Reshaping a nanobody against a Pseudoalteromonas DUF3016 protein

The target is a DUF3016 domain-containing protein from Pseudoalteromonas: MKCLHVITLVCLSPLAALAGEANVTWRDFNDYRDVVPANESKAGYHKRIASQFEKHLSKLMAKAPDGYQLNITFDDIDLAGDVRFSMHDIRIVKPIFFPRLKISYTLTDNNGAIVAQAQEKVLKDLSFMDRVRTGRDSEFYYDKRLLSAWYKNEIAAKEQG

The starting binder is a 120-residue nanobody: ELQLVESGGGLVQAGGSLTVSCAASGRAFRIIFMGWSRQAPGKERELVAGIDEDGDTVYADTVKGRFTISRDNAKNTLYLQMNSLKPEDTAMYYCAALTRDAYRRNYLYWGQGTQVTVSG

Co-folded model of the target and the binder:
């Protein structure tokens, strides 16, 4: 009995790509409130923001049940901090330069039923400097923490229900 | 240019109340955040309270429950109601406004400050 060929074909089916997925839609980055780079090209910086946010959301959704889909659009982005254009161009982080994201999303279960959704929901953390940082100086730390807090508080509970 | 003029500071006894205000005038881009910072002698300036363009507020832990920030958009005036004042609240109180131009550049404006002194 040559069951190996059948098992190999079945074992390589789409079930190997389990866990939840995040699908991100971006507006034109030039339309966002603040995604301004300090001392690099806009195109490179915008690609890195997209990559970092997509990777972060995928990591959050990796804990979701199989077949769950998060479809999310970034309607607006205002990164934590403010870029000062001088001989020492850097992004300055002060309490008044809080992170703000506006998102529209739909979370669907493995049958495609909507289990959570919102349109143009504003996420912000006006107290972002009051909490201890738990990581080293990672890029977009405060913005990713804002996404993590939203996911934990508003999305993770719906995945269990 | 945006100008910020504070008023309402003064001397008050511990446990008392005081309202400071900040009138904004002049040409400005969109104001996206306004706030109050304070600086006591020998200390760094700290954000005490703020309000964004959506009306959402933030407070330093040391003033939560005692201070209330509000804004009258029609008058372009920011208020800070300070209740249950303590000697530790003694400071120069500065109004701040953050504006954003059409090119998404931020501009931070400060008033000259108003002195609040709490004796007790």
């Amino acid at each position: 009995m040559k069951c190996l060929h059948v098992i190999t074909l079945v074992c390589l089916s789409p079930l190997a790509a389990l866990a939840g997925e995040a699908n991100v839609t971006w507006r034109d980055f030039n339309d966002y409130r603040d995604v301004v780079p300090a001392n690099e090209s806009k195109a490179g910086y915008h690609k890195r923001i997209a990559s970092q946010f997509e990777k972060h959301l995928s990591k959050l959704m990796a804990k979701a049940p199989d077949g769950y889909q998060l479809n999310i659009t970034f309607d607006d982005i205002d990164l934590a901090g403010d870029v000062r254009f001088s001989m020492h161009d850097i992004r300055i982080v002060k309490p008044i330069f809080f992170p703000r994201l506006k998102i529209s999303y739909t979370l669907t279960d493995n049958n495609g039923a909507i289990v959570a959704q919102a349109q143009e929901k504003v996420l912000k953390d006006l107290s972002f400097m009051d909490r201890v940082r738990t990581g080293r100086d990672s890029e977009f730390y405060y913005d990713k923490r804002l996404l993590s807090a939203w996911y934990k508080n508003e999305i993770a509970a719906k995945e269990q229900g | 240019e945006l100008q910020l003029v504070e008023s309402g500071g003064g001397l008050v006894q511990a446990g008392g109340s005081l309202t400071v205000s900040c009138a904004a005038s002049g040409r400005a881009f969109r104001i996206i955040f306004m706030g109050w910072s304070r600086q006591a002698p020998g200390k760094e300036r700290e954000l005490v309270a703020g309000i964004d363009e959506d009306g959402d507020t933030v407070y330093a832990d040391t003033v939560k429950g005692r201070f209330t920030i509000s804004r009258d958009n029609a008058k372009n005036t920011l208020y800070l109601q300070m209740n249950s004042l303590k000697p530790e609240d003694t400071a120069m109180y500065y109004c701040a406004a953050l504006t954003r131009d059409a090119y998404r550049r931020n501009y931070l404006y400060w008033g000259q400050g108003t002195q609040v002194t709490v004796s007790g």

The site is mostly loops. The target's Pro95, Ile96, Phe97 and Phe98 form a hydrophobic patch, accompanied by basic Arg33, Arg100 and Lys124 and acidic Asp34, Asp78, Asp82 and Asp130. Numbering runs sequentially along each chain, not by an antibody scheme. Every structure and change in binding here is computed, not measured. Each mutant is made from and compared with the current lead, the best design so far.

What happens when the binder's Asn106, in CDR3, goes to Phe? The mutant is predicted to bind far worse. Asn106 hydrogen-bonds to the target's Asp82, which a phenyl ring cannot do. That loss may be the cause, though the mutant cannot be reliably placed on the target.

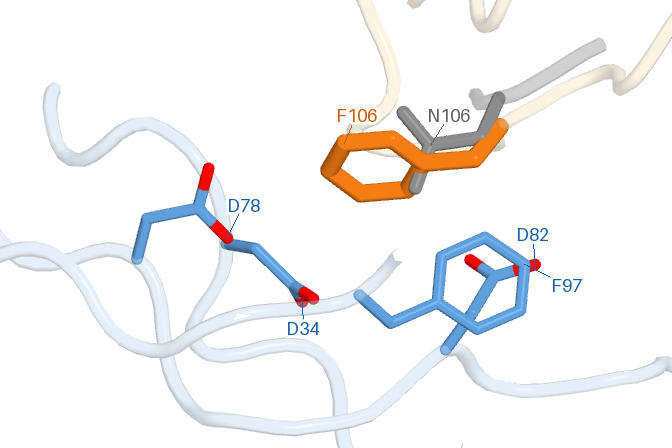
Asn106 to Phe, overlaid on the earlier pose near target Asp78 and Asp82, with the old side chain gray, the new one orange and target residues blue. In every panel, a dashed line is a polar contact in that particular model; the discussion ignores those that don't recur across predictions.

How does CDR3 take Arg104 to Tyr with Leu108 to Trp? Predicted binding is far worse. Arg104 hydrogen-bonds to the target backbone at Asn30 and Tyr32, while Leu108 rests on target Ile96. The aromatic pair yields no dependable model, and the two effects cannot be separated.

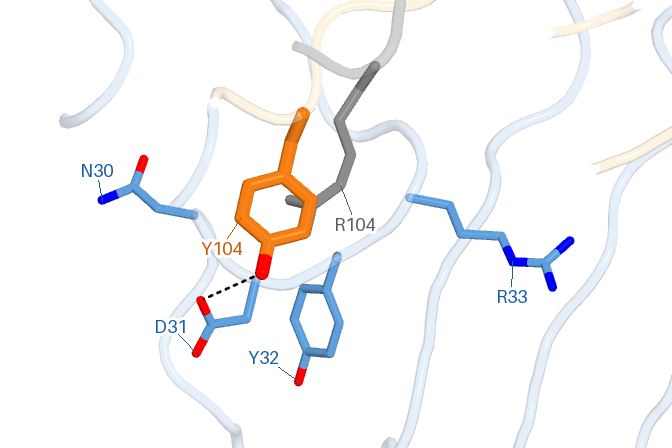
Arg104 to Tyr beside target Asn30, Asp31, Tyr32 and Arg33.

What about Glu53 to Trp, in CDR2? This mutant is predicted to bind worse. Glu53 forms a salt bridge with target Arg33. Where the indole would sit is uncertain, but giving up that charge pair probably hurts.

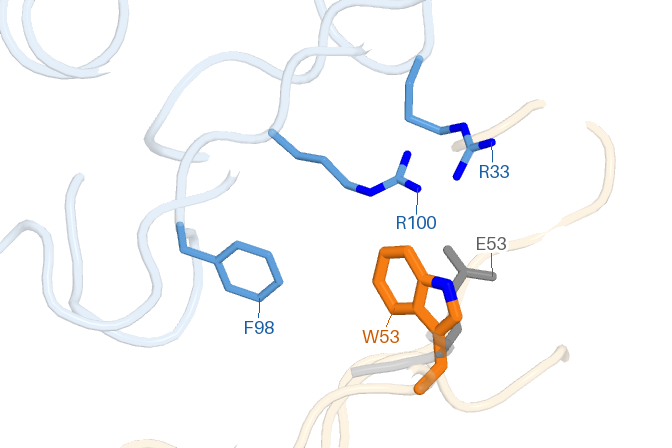
Glu53 to Trp near target Arg33, Phe98 and Arg100.

What does Val58 to Tyr do in CDR2? It is predicted to bind better and becomes the current lead. Like valine, tyrosine lies against target Leu126 and Ser127, but it also reaches Asp130 and hydrogen-bonds to it. The added reach seems to outweigh a lost bond between binder Arg104 and the backbone of target Asn30.

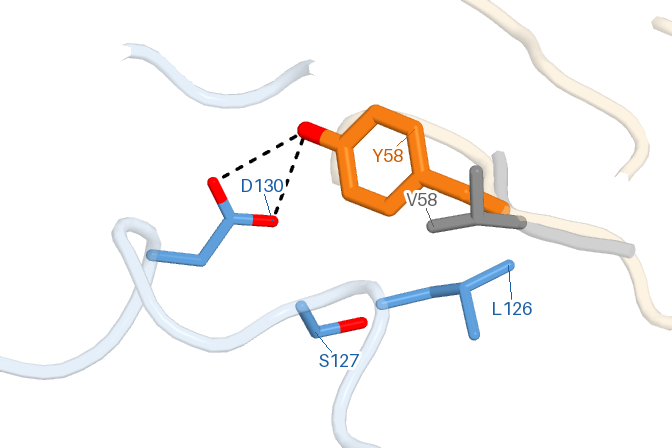
Val58 to Tyr with target Leu126, Ser127 and Asp130.

What if Phe33 to Trp, in CDR1, accompanies Tyr58 to Val? The prediction is far worse binding, with no trustworthy placement. Binder Phe33 sits on target Ile96 and Phe98, where a larger ring may fit poorly, but the mutant also surrenders the tyrosine's bond to target Asp130.

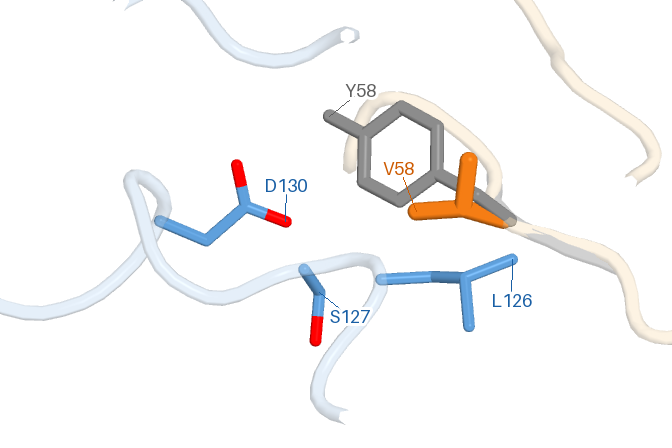
Tyr58 to Val beside target Leu126, Ser127 and Asp130.

How do Phe33 to Met and Asn106 to Arg fare together? Predicted binding is about the same, so neither is kept. Methionine preserves the contacts with target Ile96 and Phe98. Arginine trades the hydrogen bond to target Asp82 for salt bridges with Asp34, Asp78 and Asp82 and a bond to the Gly81 backbone. However, it approaches the target's positive Arg91, and binder Arg104 loses contact with target Arg33, so gains and costs may cancel.

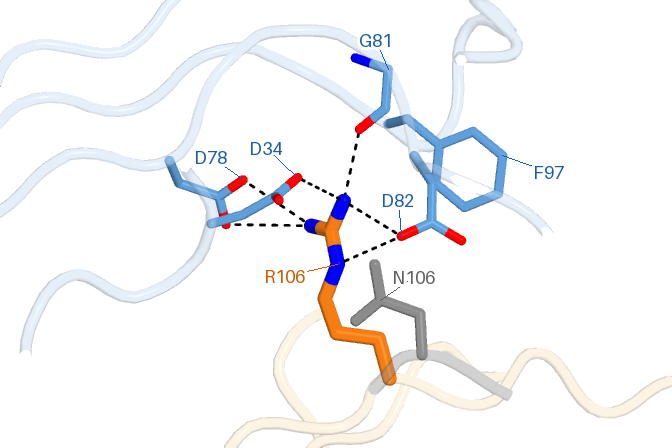
Asn106 to Arg among target Asp34, Asp78, Gly81 and Asp82.

What follows from Asp52 to Leu and Tyr58 to Leu, both in CDR2? The pair is predicted to bind far worse, and its geometry is unresolved. Asp52 touches target Phe98 and pairs with Lys124. Leucines can supply neither that salt bridge nor the hydrogen bond to target Asp130, and either loss could matter.

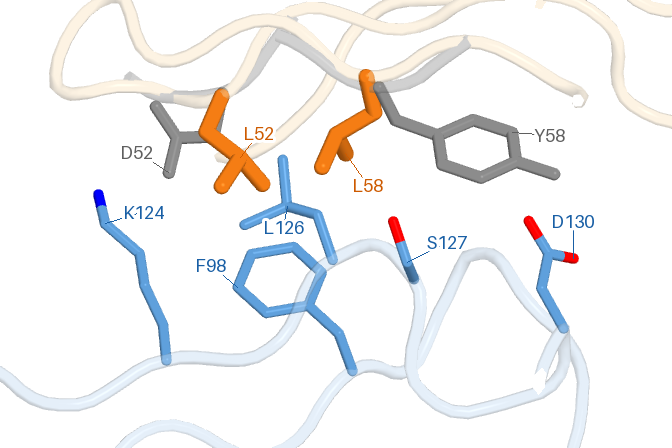
Asp52 to Leu and Tyr58 to Leu, overlaid on the earlier pose near target Phe98, Lys124 and Asp130.

And Tyr58 to Asn with Asn106 to His? Binding is expected to be far worse. Asparagine is probably too short to reach target Asp130, and histidine may not reproduce the bond to target Asp82. Without a credible model of the complex, both remain guesses.

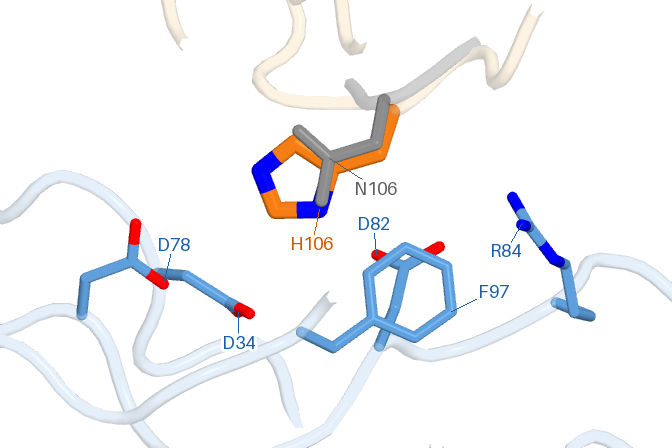
Asn106 to His near target Asp78, Asp82 and Arg84.

What is the effect of Leu98 to Lys, in CDR3? The mutant is predicted to bind worse. Both side chains lean on target Phe97, but the lysine finds no salt bridge in this model, and binder Arg104 slips off target Arg33. An unpaired charge beside a hydrophobic patch may be the cost.

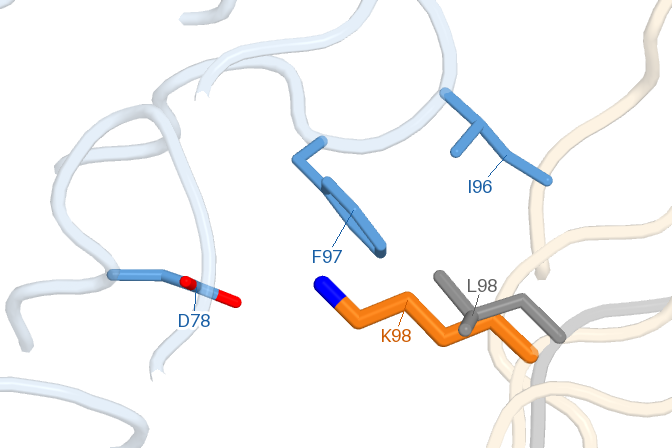
Leu98 to Lys with target Asp78, Ile96 and Phe97.

How does Tyr58 to Val combine with Arg104 to Tyr? Modelled binding is far worse, and no clear arrangement emerges. In the current lead, Arg104 hydrogen-bonds to the backbone of target Asp31 and Tyr32. The drop exceeds the earlier gap between Val58 and Tyr58, suggesting that tyrosine is a poor substitute for this arginine.

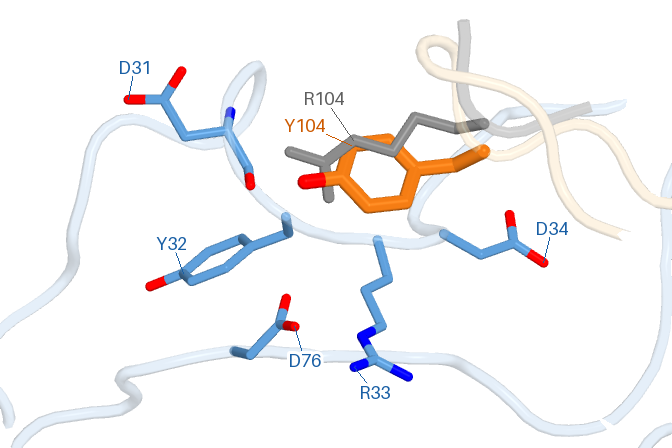
Arg104 to Tyr, overlaid on the earlier pose beside target Asp31, Tyr32 and Arg33.

What comes of Asp52 to Phe with Arg104 to Glu? This mutant is predicted to bind far worse and cannot be positioned with confidence. Phenylalanine cannot form a salt bridge with target Lys124, and glutamate cannot donate hydrogen bonds to backbone carbonyls. Either swap could be responsible.

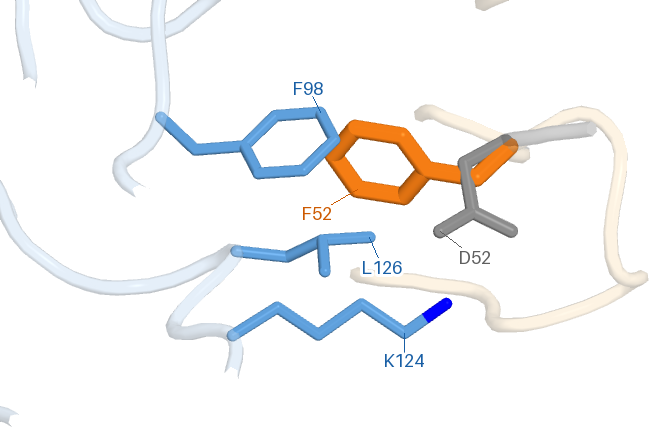
Asp52 to Phe, overlaid on the earlier pose near target Phe98, Lys124 and Leu126.

What about Asp56 to Gly in CDR2 with Arg105 to Asn in CDR3? Far worse binding is predicted. Asp56 makes another salt bridge to target Lys124, and Arg105 lies against target Phe85. Shorter side chains plausibly forfeit both, although the mutant's structure is too uncertain to tell.

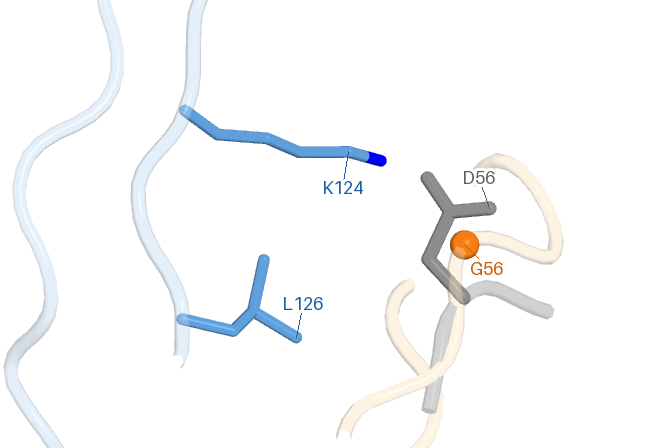
Asp56 to Gly beside target Lys124 and Leu126.

How does the binder respond to Leu108 to His? It is predicted to bind worse. Leucine only grazes target Arg84 and Ile96, whereas histidine settles against Ile96. These contacts do not explain the decline.

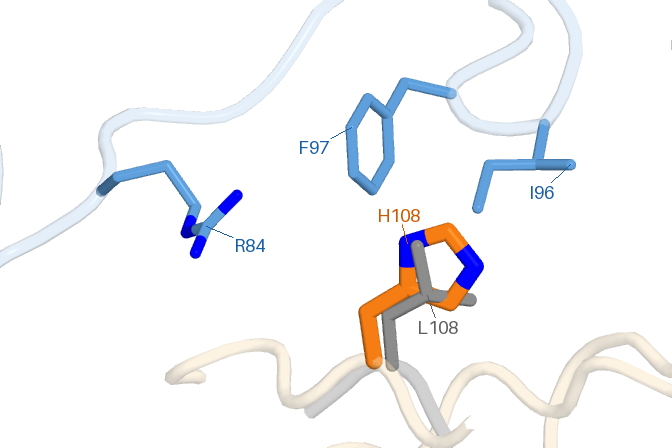
Leu108 to His near target Arg84, Ile96 and Phe97.

What if Tyr58 to Val is paired with Arg105 to Tyr? Predicted binding is far worse, with no reliable structure to inspect. Valine cannot hydrogen-bond to target Asp130, and the size of the drop hints that replacing the arginine beside target Phe85 costs something too.

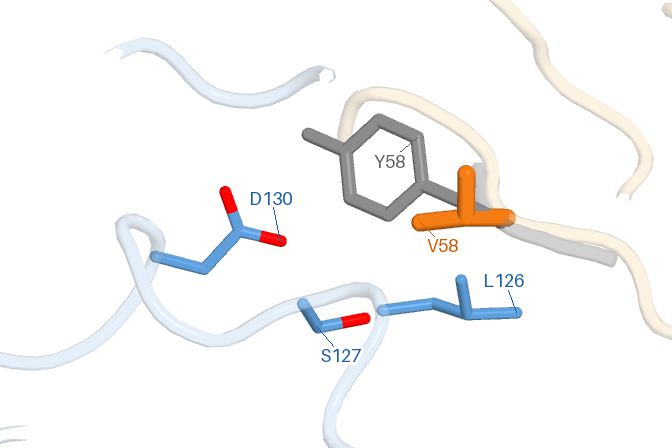
Tyr58 to Val with target Leu126, Ser127 and Asp130.

What does Ile32 to Asp do in CDR1? The mutant is predicted to bind better and becomes the current lead, carrying Asp32 and Tyr58. Isoleucine has no consistent contact with the target, and aspartate merely comes near the like-charged target Asp78. The contacts leave this gain unexplained.

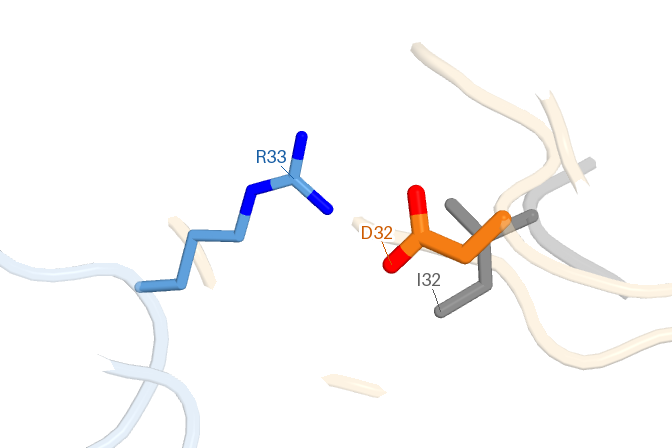
Ile32 to Asp near target Arg33.

How do the binder swaps Glu53 to Trp and Arg100 to Gln fare? Together they are predicted to bind far worse. Trp53 loses the salt bridge to target Arg33 and finds no lasting partner. In CDR3, Gln100 still touches that arginine without the former like-charge pairing, and binder Asp32 is no longer close to target Asp78. The missing salt bridge may outweigh this relief, consistent with the result for Trp53 alone.

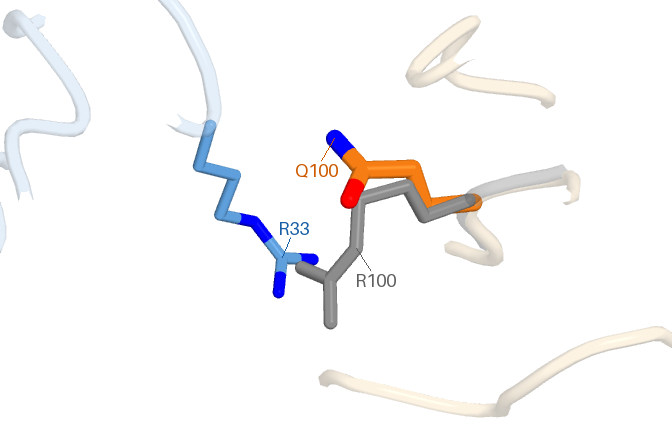
Binder Arg100 to Gln beside target Arg33.

What happens with Thr57 to Ile, in CDR2, plus Leu98 to Lys? This mutant is predicted to bind better, and both swaps are kept. Either residue at 57 only brushes target Leu126. Lys98 retains the leucine's contacts with target Ile96 and Phe97 and adds a salt bridge to Asp78, while binder Asp32 gains one to target Arg33. Lys98 fared worse earlier, without Asp32 or Ile57, so its value seems to depend on surroundings that let it pair its charge. Neither swap can take sole credit.

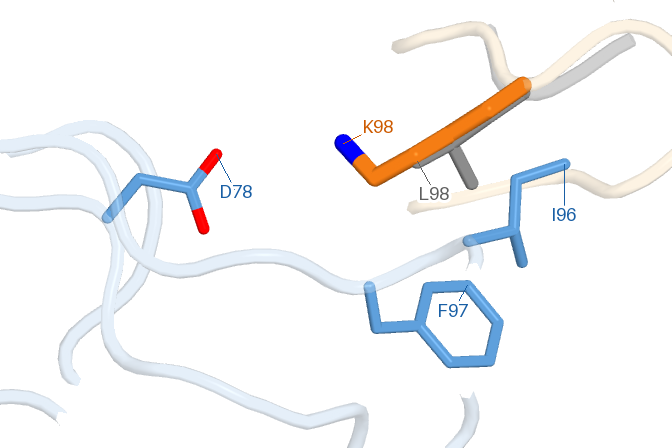
Leu98 to Lys beside target Asp78, Ile96 and Phe97.

The best design overall carries Ile32 to Asp, Thr57 to Ile, Val58 to Tyr and Leu98 to Lys. It has a confidently modelled interface and is predicted to bind far better than the start: ELQLVESGGGLVQAGGSLTVSCAASGRAFRIDFMGWSRQAPGKERELVAGIDEDGDIYYADTVKGRFTISRDNAKNTLYLQMNSLKPEDTAMYYCAAKTRDAYRRNYLYWGQGTQVTVSG

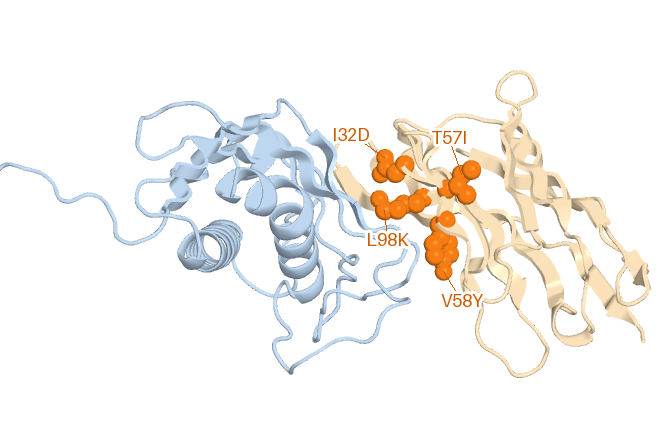
The final complex, with the target pale blue, the binder pale orange and side chains that differ from the start as orange spheres.

Against this target, the predictions favor an acidic CDR2, with Asp52, Asp54 and Asp56 around target Lys124 and Glu53 pairing with target Arg33 and Arg100. They favor tyrosine at binder position 58, long enough to hydrogen-bond to target Asp130. The target's hydrophobic patch takes nonpolar side chains, here the binder's Phe33, Leu108 and framework Leu47. In CDR3, hydrogen-bond donors suit position 104, where arginine holds the target backbone, and position 106, facing target Asp82. Binder Asp32 and Lys98, tested together only alongside Ile57, complement target Arg33 and Asp78.

The predictions argue against removing the CDR2 acids, putting aromatic rings at binder positions 53, 104 or 106, shortening Tyr58, placing histidine at 108, or leaving a lysine at 98 without an acidic partner.